Interviewer: The target is a bacterial acyl carrier protein: MTEKQIYERLESVFTDIFDEEIKLSAETTAEDVEDWDSLTHISLISAVEAEFGVRFKMKEVSAMKNVGEMVAIISERA

The starting antibody Fv is: VH: EVQLQQSGPELVKPGASVKISCKASGYTDLLYFMNWVKQSPEKSLEWIGEMFVANEEITYNQNFKAKATLTVDQSSSTAYMQLKSLTSEDSAVYYCARQPFPFGGSPGGGFDVWGTGTTVTVSS VL: DIQMTQSPASLSASVGATVTITCRTSENIGDYGAWYQQRQGKSPQLLVYAVTDLADGVPSRFSGSGSGTQYSLKINSLQSEDVARYYCQHDGLDYQTFGGGTQLEIK

Designer: Every complex here is a model, and every binding outcome is a prediction, not a measurement.

Interviewer: Numbering each chain sequentially, what happens with heavy p.Leu31Gly, p.Glu50Tyr and p.Phe52Met?

Designer: Leu31 rests on target Ser38, Glu50 forms a salt bridge with target Lys59, and Phe52 lies against target Ile42 and Met58. The variant is predicted to bind worse and has no reliable pose. Losing a charge pair and nonpolar bulk together may explain this.

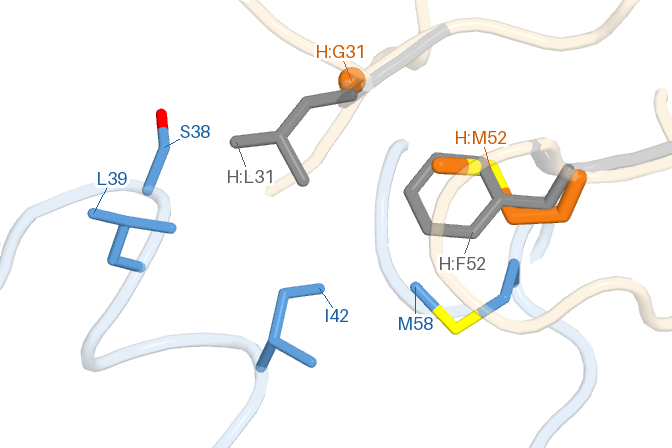
Heavy p.Phe52Met and p.Leu31Gly overlaid on the earlier pose near target Ser38, Ile42 and Met58, with old side chains gray, new ones orange and target residues blue. Each close-up shows one of several predicted models, with close polar atoms joined by dashes; the text goes by what most predictions agree on, which may be fewer bonds.

Interviewer: What about heavy p.Leu31Asn, p.Phe33Glu and p.Asn55Asp?

Designer: Leu31 meets target Ser38, Phe33 covers target Met58 and Lys59, and Asn55 grazes Met58. This is expected to be a much weaker binder, again with an uncertain pose. Polar groups probably suit the greasy surface around Met58 poorly. The starting design remains the running best.

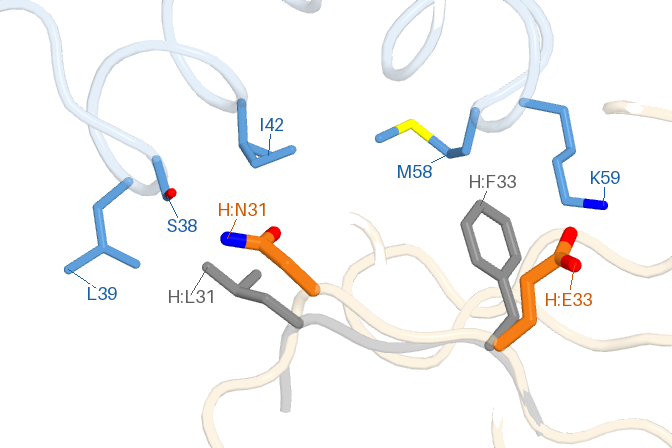
Heavy p.Phe33Glu and p.Leu31Asn overlaid on the earlier pose near target Ser38, Met58 and Lys59.

Interviewer: And heavy p.Phe111Met with light p.Tyr32Arg?

Designer: Phe111 has no stable target contact, and Tyr32 just brushes target Ala63. The pair is predicted to strengthen binding and becomes the running best. Met111 stays off the target, while Arg32 sits near the similarly charged target Lys59, so the contacts don't explain the gain.

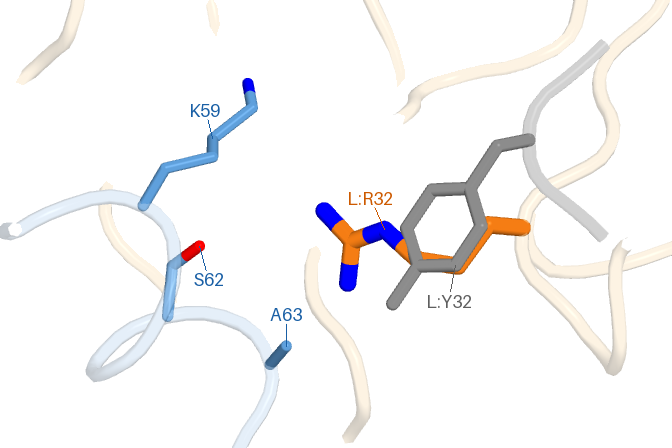
Light p.Tyr32Arg near target Lys59, Ser62 and Ala63.

Interviewer: How do heavy p.Gly105Asp and p.Ser106Pro fare?

Designer: Gly105 skims target Thr29 and Lys65, while Ser106 makes no lasting contact. Predicted binding is about unchanged, so neither is kept. Neither new residue engages the target. Heavy Pro107 gains target Lys65, but heavy Pro102 and Phe103 lose target Ser62 and Ser38 respectively, perhaps an even trade.

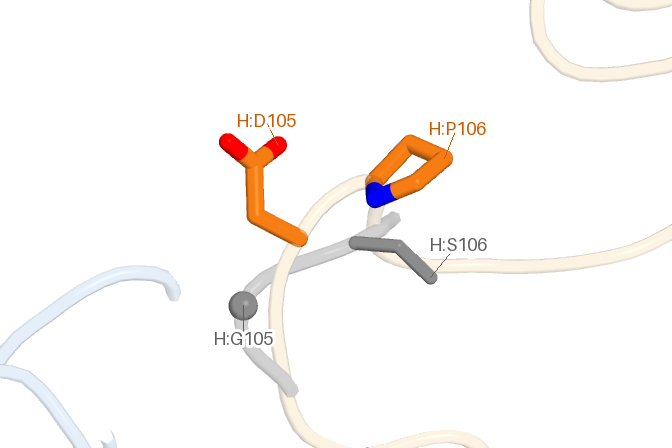
Heavy p.Gly105Asp and p.Ser106Pro, with the old binder overlaid on the new pose and no target residue close enough to draw.

Interviewer: What of heavy p.Glu57Trp and p.Phe101Tyr?

Designer: Glu57 touches target Lys57 and Met58 and hydrogen-bonds to the Met58 backbone. Phe101 nestles among target His41, Ile42, Met58, Val61 and Ser62. The change is computed to be highly unfavorable. Trp57 still touches Met58 but lacks the hydrogen bond. Tyr101 gains Ser38 but leaves His41, Met58 and Val61, suggesting its hydroxyl fits that largely nonpolar site badly. Light Asp31 also loses its salt bridge to target Lys65.

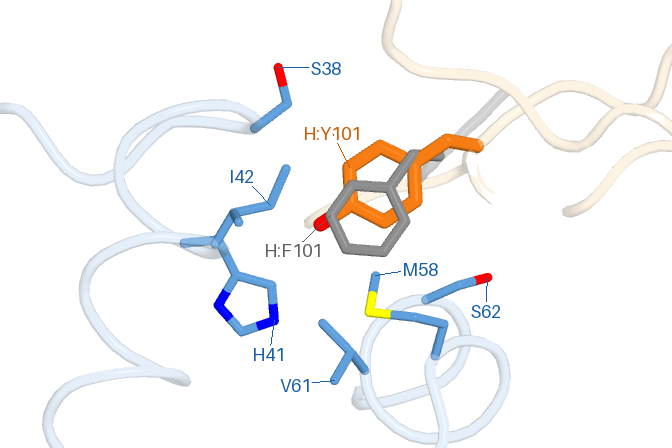
Heavy p.Phe101Tyr near target His41, Ile42, Met58 and Val61.

Interviewer: Take heavy p.Phe52Tyr with light p.Asp91Gly and p.Leu93Gly.

Designer: Phe52 contacts target Ile42 and Met58, Asp91 pairs with target Lys59, and Leu93 lies along Lys59 and Glu60. The variant is predicted to bind far worse, and its pose is unresolved. The glycines remove side chains that hold Lys59, a plausible cause, though the added hydroxyl could also matter.

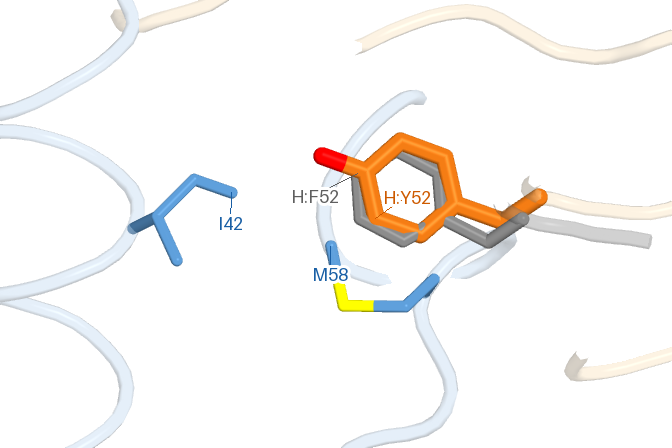
Heavy p.Phe52Tyr near target Ile42 and Met58.

Interviewer: And light p.Asp91Asn with p.Gly92Gln?

Designer: Asp91 has that salt bridge to target Lys59, which Gly92 only grazes. These substitutions are predicted to weaken binding. Asn91 manages a hydrogen bond to Lys59, and Gln92 finds no steady partner. A neutral amide probably holds the lysine less well than a carboxylate.

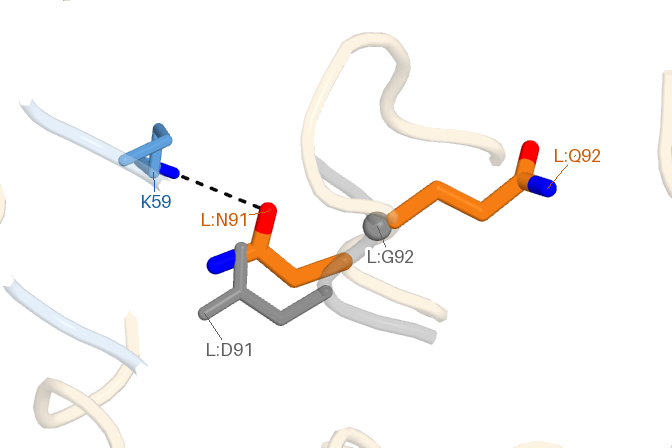
Light p.Asp91Asn and p.Gly92Gln near target Lys59.

Interviewer: What do heavy p.Asn55Leu and light p.Leu93Ile do?

Designer: Asn55 hardly reaches target Met58, and Leu93 rests on target Lys59 and Glu60. This is expected to be a stronger binder and becomes the running best. Leu55 settles against Met58, while Ile93 keeps the same partners. Extra nonpolar contact may help, but so may isoleucine's different shape.

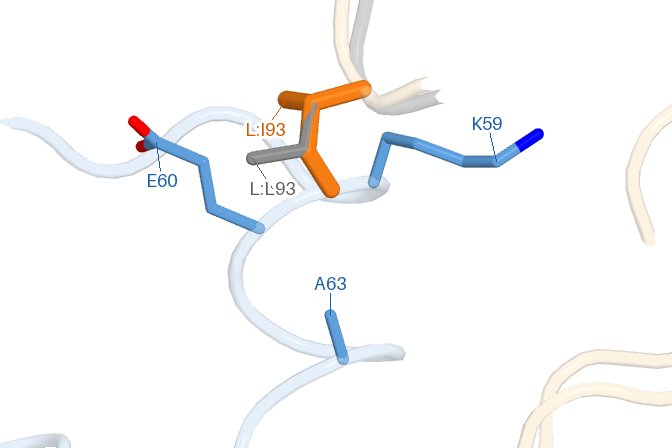
Light p.Leu93Ile near target Lys59, Glu60 and Ala63.

Interviewer: How about heavy p.Phe33Val and light p.Asp94Asn?

Designer: Phe33 spans target Met58, Lys59 and Ser62, and Asp94 forms a salt bridge with target Lys57. The pair is predicted to weaken binding sharply. Val33 loses hold of the target, and Asn94 scarcely meets Lys57. Despite new light-chain backbone hydrogen bonds, heavy Gln99 loses its bond to Lys59 and heavy Phe101 leaves target His41 and Ile42. The large ring may support its neighbors.

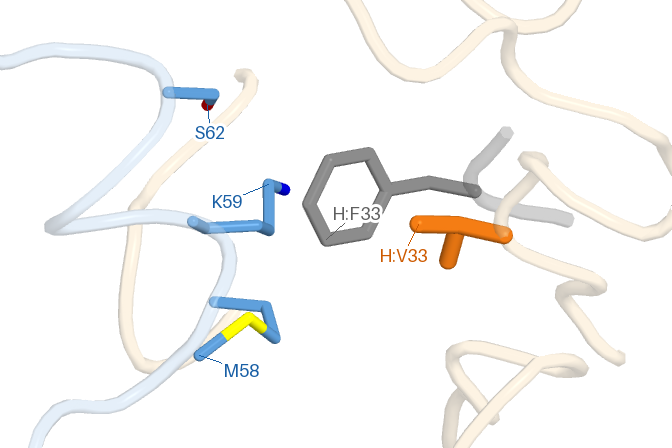
Heavy p.Phe33Val near target Met58, Lys59 and Ser62.

Interviewer: And heavy p.Leu55Arg with light p.Arg32Asn?

Designer: Leu55 leans on target Met58, and Arg32 lies near target Lys59. The change is computed to be roughly neutral and isn't kept. Heavy Arg55 retains Met58, hydrogen-bonds to target Ser46 and pairs with target Glu49, but approaches the target's own Arg55. Attraction and repulsion may cancel. Asn32 makes no stable contact.

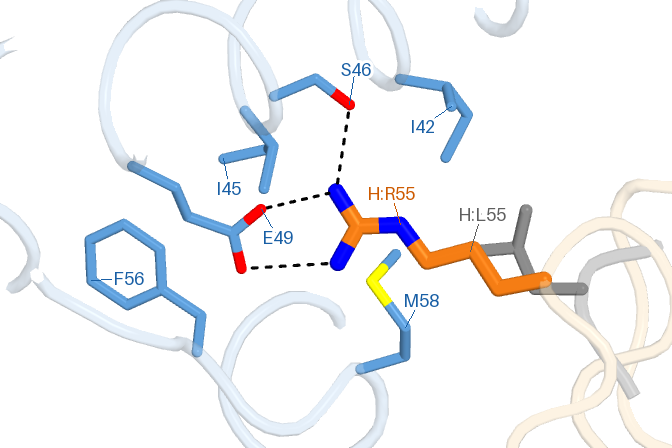
Heavy p.Leu55Arg near target Ser46, Glu49 and Met58.

Interviewer: What happens with heavy p.Phe33Leu and p.Gly105Tyr?

Designer: Phe33 covers target Met58, Lys59 and Ser62, while Gly105 brushes target Met64 and Lys65. The variant is predicted to bind much worse. Tyr105 reaches target Ala63 and Lys65, but Leu33 keeps only Lys59. Heavy Gln99 and Phe101 again lose contacts, as does heavy Phe52. The resemblance to the valine variant suggests position 33 needs its ring, though neither variant isolates it.

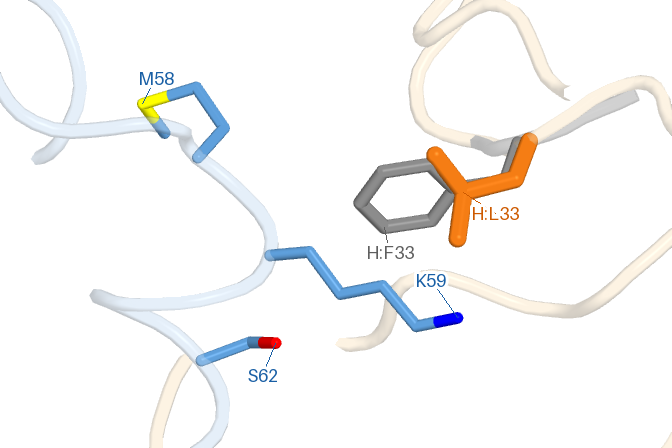
Heavy p.Phe33Leu near target Met58, Lys59 and Ser62.

Interviewer: Consider heavy p.Pro102Ser and p.Pro107Leu.

Designer: Pro102 sits against target Ser62, and Pro107 has no steady contact. The pair is computed to be favorable and joins the running best. Ser102 makes a backbone hydrogen bond to Ser62, while Leu107 stays off the target. Heavy Gly104 and Gly105 gain backbone-to-backbone bonds with target Ala30 and Lys65 respectively. Proline is rigid and lacks a backbone NH, so replacing it may let this CDR-H3 loop fit more closely.

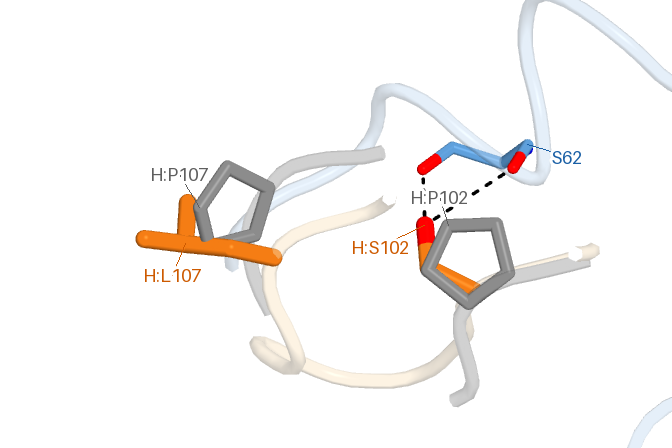
Heavy p.Pro102Ser and p.Pro107Leu, with target Ser62.

Interviewer: What about heavy p.Leu31Ile and p.Ala54Leu with light p.Asp53Asn?

Designer: Leu31 touches target Ser38 and Ile42, while Ala54 and Asp53 have no lasting contact. The variant is predicted to bind better and becomes the running best. Ile31 adds target Leu39, Leu54 reaches Ile42, and Asn53 remains unengaged. Fuller coverage of this helix's nonpolar face is a likely reason.

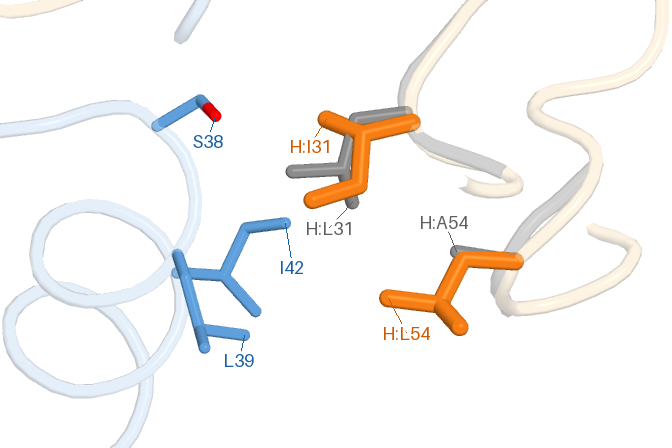
Heavy p.Leu31Ile and p.Ala54Leu near target Ser38, Leu39 and Ile42.

Interviewer: And heavy p.Leu54Asp with light p.Ile93Thr?

Designer: Leu54 rests on target Ile42, and Ile93 on target Lys59 and Glu60. This is expected to be a far weaker binder. Asp54 loses Ile42, while Thr93 keeps its partners and adds a backbone hydrogen bond to target Lys57. A charge beside the nonpolar helix face may be costly, though threonine's smaller greasy surface could contribute.

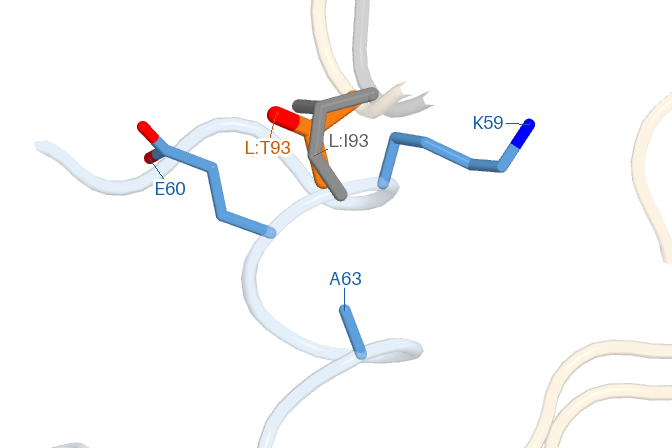
Light p.Ile93Thr near target Lys59, Glu60 and Ala63.

Interviewer: How do heavy p.Leu55Asn and p.Ser106Ile fare?

Designer: Leu55 contacts target Met58, and Ser106 has no stable partner. Predicted binding is about the same, so the running best stands. Asn55 only grazes Met58, while Ile106 meets target Ala30 and Glu31. These effects may offset each other, or both may be minor.

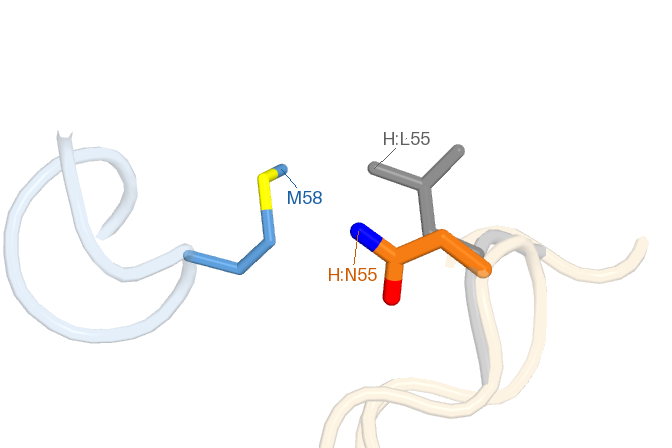
Heavy p.Leu55Asn near target Met58.

Interviewer: Which design is best overall?

Designer: It carries heavy p.Leu31Ile, p.Ala54Leu, p.Asn55Leu, p.Pro102Ser, p.Pro107Leu and p.Phe111Met, plus light p.Tyr32Arg, p.Asp53Asn and p.Leu93Ile. It is predicted to bind far better than the start, with a confidently modeled interface: VH: EVQLQQSGPELVKPGASVKISCKASGYTDLIYFMNWVKQSPEKSLEWIGEMFVLLEEITYNQNFKAKATLTVDQSSSTAYMQLKSLTSEDSAVYYCARQPFSFGGSLGGGMDVWGTGTTVTVSS VL: DIQMTQSPASLSASVGATVTITCRTSENIGDRGAWYQQRQGKSPQLLVYAVTNLADGVPSRFSGSGSGTQYSLKINSLQSEDVARYYCQHDGIDYQTFGGGTQLEIK

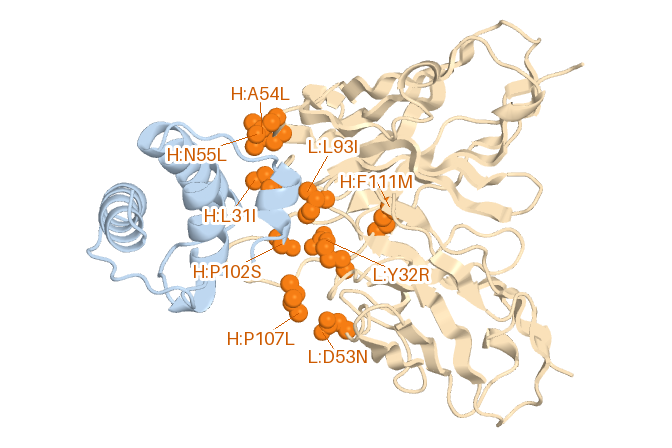
The final complex, with the target pale blue, the binder pale orange and side chains that differ from the start as orange spheres.

Interviewer: So what does this target want from a binder?

Designer: The predictions favor nonpolar cover over target Leu39, Ile42 and Met58, from phenylalanines at heavy 33, 52 and 101 and branched aliphatic residues at heavy 31 and 54. Heavy 55 appears more tolerant. They also favor acids facing the target's lysines: heavy Glu50 and light Asp91 at Lys59, light Asp94 at Lys57 and light Asp31 at Lys65. Light Ile93 and heavy Gln99 help enclose Lys59, and heavy Glu57 bonds to the Met58 backbone. In CDR-H3, the favored loop lays Phe103 against target Trp36 and His41 and offers backbone hydrogen bonds from Ser102, Gly104 and Gly105.

Since substitutions come in groups, individual roles are inferred. Still, the predictions argue against shrinking heavy Phe33, adding hydroxyls or charges over the nonpolar patch, and neutralizing the acids that meet the lysines.